The starting design was a 113-residue nanobody set against Cmr5, a CRISPR type III-B/RAMP module-associated protein from Thermocrinis. Every structure and binding outcome described here was computed rather than measured.

Target sequence: MRSKVQKLAQLAYECVKEVKGKEFASKYLAYARKLPSMITYNGLLTTVAFAKTKAKKEDAWRKLLEHLEKFLRKEGIKQDNKDLIEFLSEREVQEYRFITKRVLDFSQWLKRVAEGEIEDEGKAD

Starting nanobody: QVQLQESGGGLVQPGGSLRLSCAASGTNIRLVFVGWYRQAPGKERELVASIWRSGGTNYAESVEGRFTISRDNVKNTLYLQMNSLKPEDTAMYYCRDGISDSWGQGTQVTVSS

This is the structural model for those sequences.
Amino acid sequence: MRSKVQKLAQLAYECVKEVKGKEFASKYLAYARKLPSMITYNGLLTTVAFAKTKAKKEDAWRKLLEHLEKFLRKEGIKQDNKDLIEFLSEREVQEYRFITKRVLDFSQWLKRVAEGEIEDEGKAD
Amino acid sequence: QVQLQESGGGLVQPGGSLRLSCAASGTNIRLVFVGWYRQAPGKERELVASIWRSGGTNYAESVEGRFTISRDNVKNTLYLQMNSLKPEDTAMYYCRDGISDSWGQGTQVTVSS
């Protein structure tokens, strides 16, 4: 039986593989590194709203949001076609807190896997 | 701390129906996000259906239209109505509370042709 941790790690690897080798990969890594602290200090809804604004111009943010949506669908948390901000804003407090914890857990794994798989051009130089 | 106990499994012919129940007991029973999972021999445990305290539901593609998840918040009980059962539905079925990450002991469903 795979543990919850193993499933989080597996999905994070799948997500990072889609990004590895792309022109925006180093920016995706930079944003994945910041994502857990953004969620922790600013909350999930604020973080998603910020990311959506950035995704209009940055493929790395667009892809990161896509991966958060994929996680929510795989967990059975979100199956509708509602906008993510609308979906989150309609949750009862306990439901919103549960989602925030699950996304935070995933974001920690996304950071770890991205750090291991994507070349950090800032550090390499 | 939440304890979960499944019941209602059994042997059934293809095309038949079963209703699974999952009773929650213990302290701090909130059941914010709960669901049914199943595991066939040699396979990984997979999500079958989930339900929010507020009533929103989710289903795996393989069971949509055939299975219905529901809950009774007064009795702290989760249900899975399984209709049009197929041999590939044969598995141990588990109830899970997402908040406490608690699992029941499971109930066997066997669909024999």

Residues are numbered sequentially along each chain, not by an antibody scheme. The nanobody's CDR1 and CDR2 lay across a target helix carrying Gln94, Glu95, Phe98 and Ile99, and across the loop from Gly76 to Gln79. Binder Val32, Phe33 and Trp52 supplied nonpolar contact, while Ser50, Ser54 and Asn58 made hydrogen bonds. Binder Ile99 in CDR3 rested against target Phe98, and binder Glu44 and Asp101 formed salt bridges with target Arg2 and Lys4, respectively. Each trial changed the binder and was compared with the incumbent, the best design up to that point.

Trial 1 made the CDR1 change Arg30Glu, and honestly, the mutant looked like a step backward in the predictions. The arginine had only grazed target Gln94, yet the variant could not be placed reliably on the target. Reversing a charge near the target's acidic Glu95 may have hurt, but so faint a contact explains little.

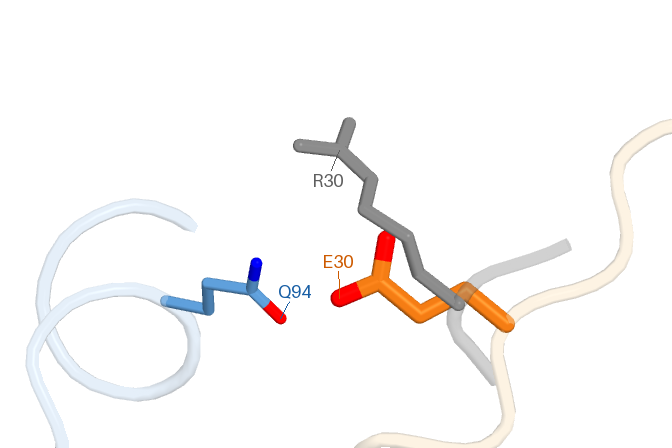
Arg30Glu near target Gln94, with the old side chain in gray, the new one in orange and target residues in blue. Only one of the repeated predictions is pictured each time, with dashes for its possible hydrogen bonds; the text follows the consensus of the predictions, so the two can differ.

Trial 2 combined Val32Tyr in CDR1 with Arg53Lys in CDR2, which in silico lowered affinity. Val32 had nestled against target Gln94 and Glu95, with Arg53 brushing the same pair, and no dependable binding mode emerged afterward. Tyrosine may have been too bulky there, though either change could have been responsible.

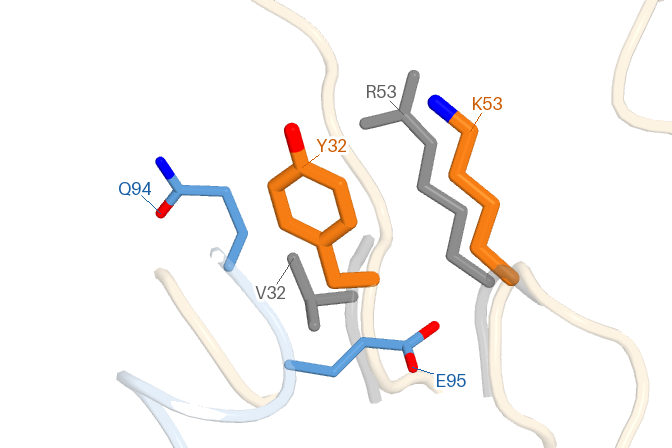
Val32Tyr and Arg53Lys beside target Gln94 and Glu95.

Trial 3 paired Phe33Ile in CDR1 with Gly98Tyr in CDR3, and from what the model said, this likely diminished binding. Binder Phe33 had covered target Gly76, Ile77 and Phe98, while binder Gly98 had hardly reached that phenylalanine. The variant's position was uncertain, and the effects of removing one ring and adding another could not be separated.

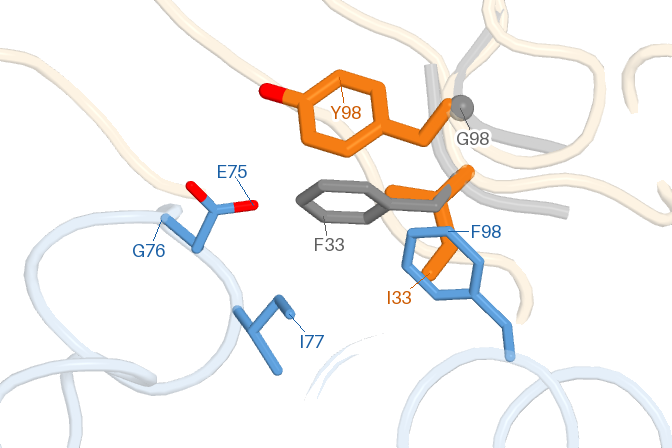
Phe33Ile and Gly98Tyr laid onto the earlier pose, with target Gly76, Ile77 and Phe98.

Trial 4 tried Trp52Phe in CDR2, and the modelled mutant looked like an improvement. The tryptophan had contacted target Ile77, Glu95, Phe98 and Ile99. Phenylalanine gave up target Phe98, kept the others and reached target Phe87, suggesting that the smaller ring settled better into this largely hydrophobic patch. This became the incumbent.

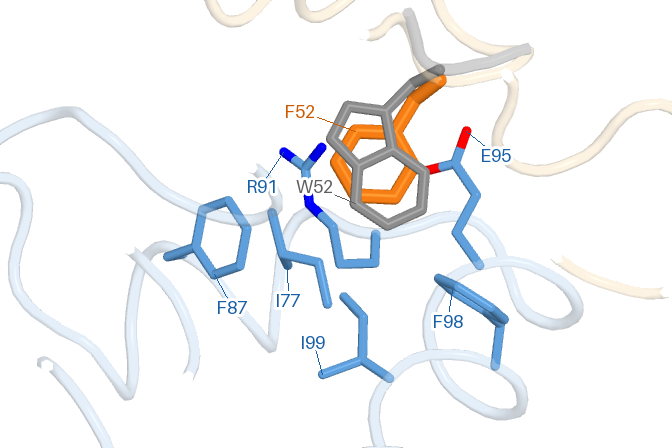
Trp52Phe among target Ile77, Phe87, Glu95, Phe98 and Ile99.

Trial 5 made the change Phe52Val, which was expected to lower affinity sharply. Where the ring had spanned target Ile77, Phe87, Glu95 and Ile99, valine gave no credible complex. It is hydrophobic too, but was probably too short to fill that space.

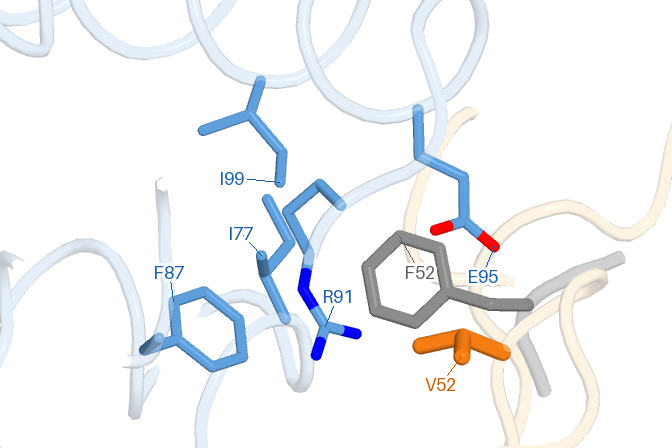
Phe52Val with target Ile77, Phe87, Glu95 and Ile99.

Trial 6 brought Arg53Phe together with Gly98Gln, and the model indicated much weaker binding. In the incumbent, Arg53 hydrogen bonded through its backbone to target Glu95, and Gly98 just skimmed target Phe98. The variant found no settled orientation. Losing a positive charge beside an acidic residue might have mattered, but neither change was tested alone.

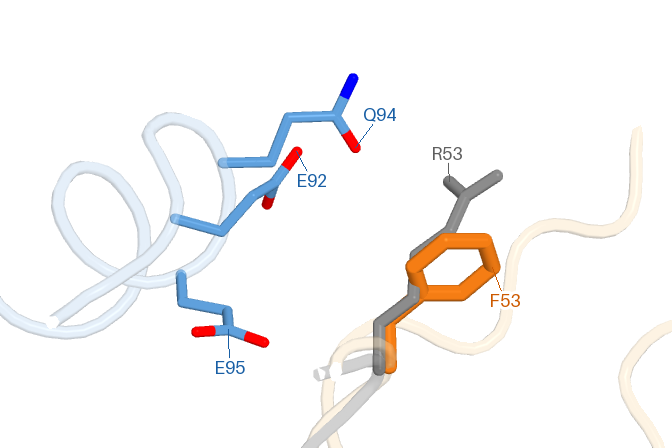
Arg53Phe near target Glu92, Gln94 and Glu95.

Trial 7 tested Phe52Tyr, and the prediction was a long step backward. Tyrosine adds only a hydroxyl to the ring that sat among target Ile77, Phe87 and Ile99, yet the complex could no longer be modelled with confidence. Since the larger tryptophan had been tolerated, the likely problem was a polar group at the ring's tip with no room or bonding partner.

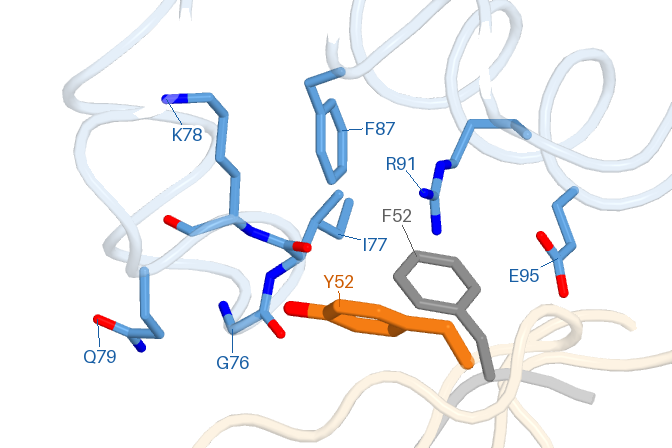
Phe52Tyr laid onto the earlier pose, with target Ile77, Phe87, Arg91 and Glu95.

Trial 8 joined Arg30Ser in CDR1 to Tyr59Thr in CDR2, and computed affinity fell steeply. Arg30 had leaned on target Gln94, Tyr59 had been at the fringe of target Gln79, and the variant had no trustworthy placement. These modest contacts do not account for so large a drop, although both trials that replaced Arg30 fared poorly.

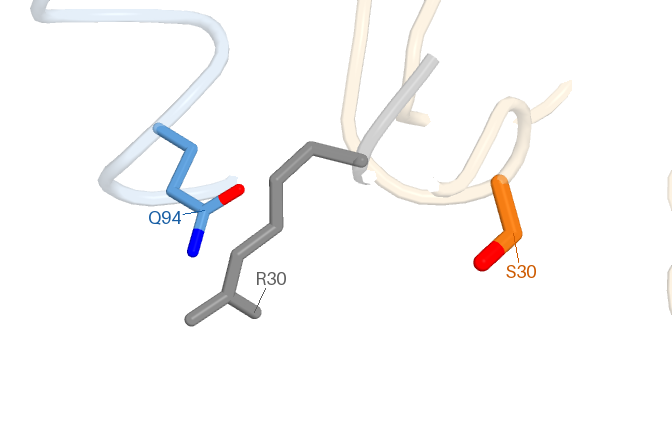
Arg30Ser laid onto the earlier pose, beside target Gln94.

Trial 9 introduced Arg96Gln in CDR3, which according to the model greatly diminished binding. The arginine had sat close to target Lys4, so removing its charge might have eased a repulsion. Instead the binding mode became uncertain. The contacts do not explain this, and a long, positive side chain may have been supporting the nanobody's own loop.

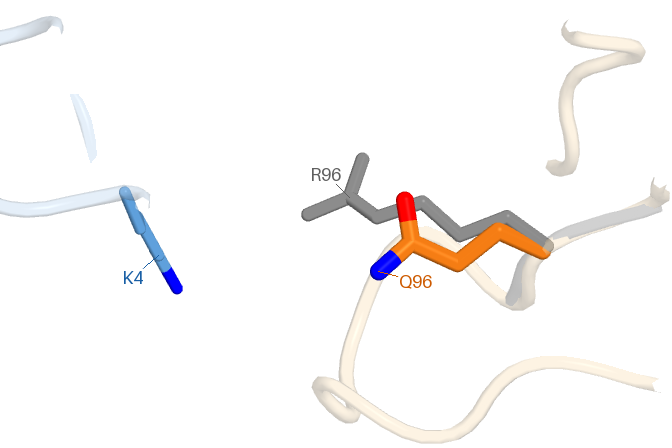
Arg96Gln near target Lys4.

Trial 10 took Phe33Ile by itself, and the mutant looked far worse in the predictions. With the ring gone from target Gly76, Ile77 and Phe98, no convincing arrangement remained. Isoleucine branches right next to the backbone, and that shape may have suited the site poorly. It could also have been enough to explain trial 3.

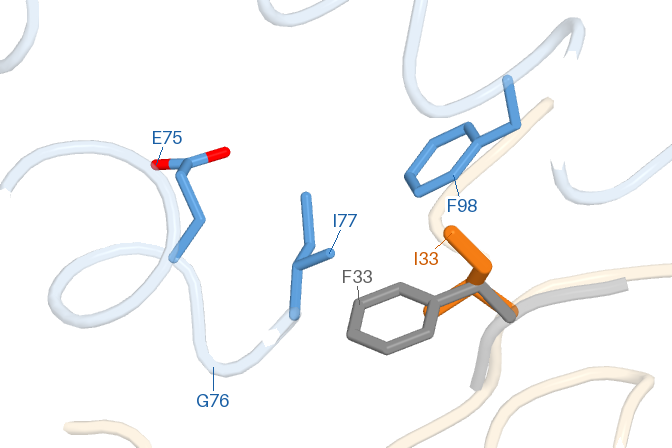
Phe33Ile laid onto the earlier pose, with target Gly76, Ile77 and Phe98.

Trial 11 made the change Gly98Phe, which in silico raised affinity. A glancing contact with target Phe98 became real packing between aromatic residues, plausibly covering hydrophobic surface that glycine had left open. Tyrosine and glutamine had appeared here only alongside other changes, so their own effects stayed unknown. Gly98Phe joined Trp52Phe in the incumbent.

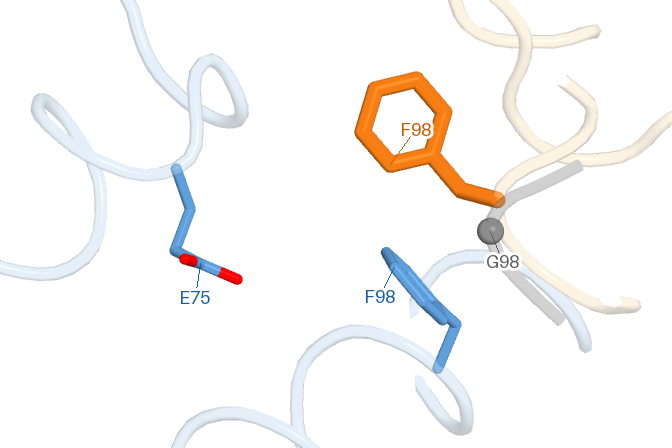
Gly98Phe with target Glu75 and Phe98.

Trial 12 tried Gly56Tyr in CDR2, and by the model's account it likely enhanced binding. Glycine had scarcely met target Arg91. Tyrosine lay against target Phe87 and Arg91 and hydrogen bonded to Asp80, while binder Trp103 picked up contact with target Met1. This site seemed to have a use for both ring and hydroxyl, and the change was kept.

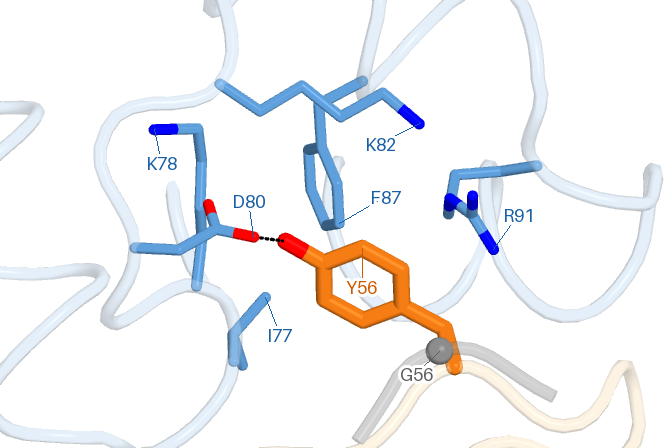
Gly56Tyr with target Asp80, Lys82, Phe87 and Arg91.

Trial 13 tested Val32Ile, and honestly, the modelled mutant looked like a wash. Isoleucine rested against target Gln94 and Glu95 just as valine had, so the extra carbon apparently fit without adding much. The incumbent kept its valine.

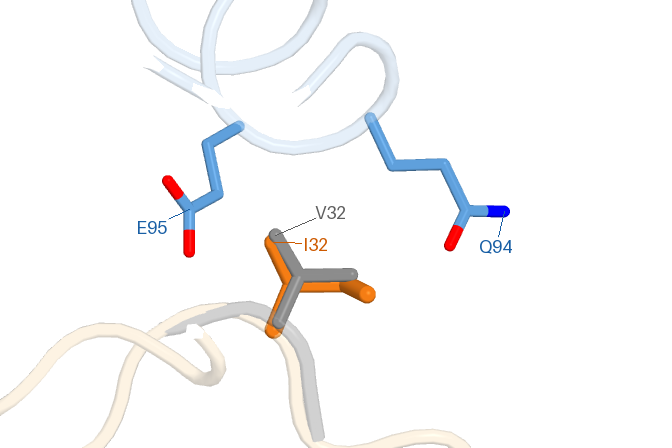
Val32Ile against target Gln94 and Glu95.

Trial 14 made the CDR2 change Asn58Asp, which was predicted to lower affinity substantially. Asparagine had hydrogen bonded to the backbone of target Gly76, Ile77 and Gln79 and lain along Lys78 and Gln79. The aspartate variant could not be positioned with any certainty. Aspartate cannot donate hydrogen bonds as an amide does, and its charge was probably unwelcome near backbone carbonyls and target Asp80.

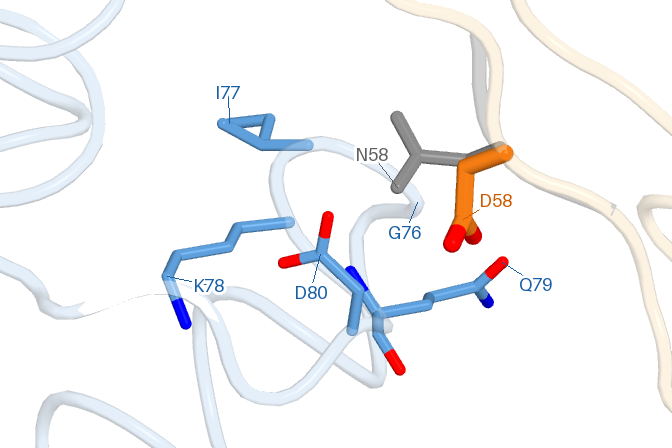
Asn58Asp laid onto the earlier pose, beside the target loop from Gly76 to Asp80.

Trial 15 combined Asn58Gln with Ile99Val in CDR3, and the model suggested stronger binding. Glutamine kept the amide but reached farther, bonding to the backbone of target Ile77, Gln79 and Asp80, while valine preserved the contact with target Phe98. Binder Leu47 now met target Gln79, Ser50 switched its hydrogen bond from target Gly76 to Gln79, and Phe52 traded target Ile77 for Arg91. The salt bridge from binder Glu44 to target Arg2 disappeared. The longer amide may have fit the loop better, but the gain belonged to the pair, and both were carried forward.

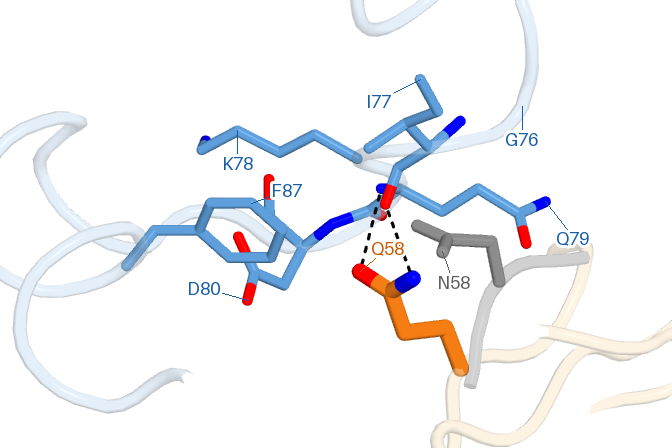
Asn58Gln beside the target loop from Gly76 to Asp80.

Trial 16 combined Val32Ile, Phe33Leu and Arg96Lys, and the predicted result looked like an improvement. Ile32 added target Phe98 to its contacts with Gln94 and Glu95. Leu33, which branches farther out than isoleucine, held target Ile77 and Phe98 but let go of Gly76. Arg96 had been close to the like charge of target Arg102, whereas Lys96 stayed positive without any persistent target contact. Binder Asp101 gained a salt bridge to that arginine, and the backbone of binder Leu47 hydrogen bonded to target Gln79 as Ser50 lost its bond there. Val32Ile had been neutral alone, so the benefit presumably came from the other changes or the combination. All three were kept.

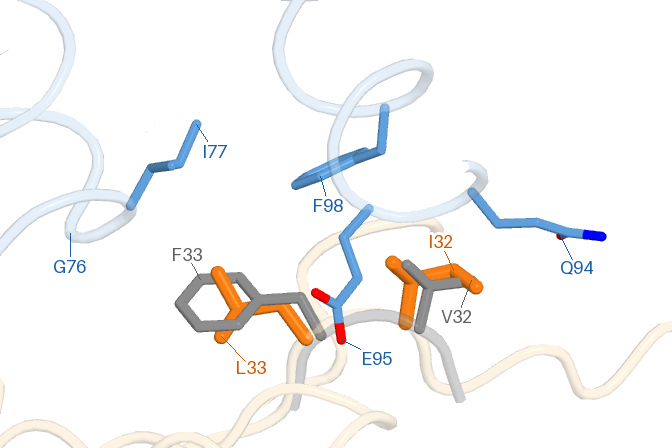
Phe33Leu and Val32Ile with target Gly76, Ile77, Gln94, Glu95 and Phe98.

That design was the best overall, with a confidently modelled interface and far better predicted binding than the start. It carried Val32Ile, Phe33Leu, Trp52Phe, Gly56Tyr, Asn58Gln, Arg96Lys, Gly98Phe and Ile99Val.

Final nanobody: QVQLQESGGGLVQPGGSLRLSCAASGTNIRLILVGWYRQAPGKERELVASIFRSGYTQYAESVEGRFTISRDNVKNTLYLQMNSLKPEDTAMYYCKDFVSDSWGQGTQVTVSS

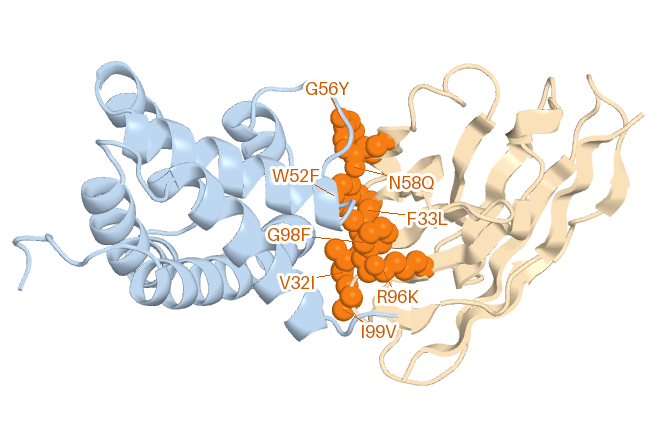
The whole final complex, with the target in pale blue, the binder in pale orange and side chains that differ from the start as orange spheres.

For this target, the predictions favored hydrophobic coverage of the helical face with carefully matched shapes. Binder position 52 did best as phenylalanine, against target Phe87 and Ile99. Target Phe98 was best surrounded by a phenylalanine at binder position 98 and aliphatic side chains at 32 and 99, with leucine or phenylalanine at 33 also reaching target Ile77.

Around that core, the predictions favored specific polar partners: a tyrosine at binder position 56 for target Asp80, a neutral amide at 58 for the backbone of the neighboring target loop, and Ser54 and the backbone of Arg53 for target Glu95. Binder Asp101 paired with target Lys4 and Arg102. They also favored keeping arginine at binder position 30 and a positive residue at 96, for reasons the contacts left unclear. The substitutions to avoid were valine or tyrosine at 52, isoleucine at 33, glutamine at 96, and an acidic side chain at 30 or 58.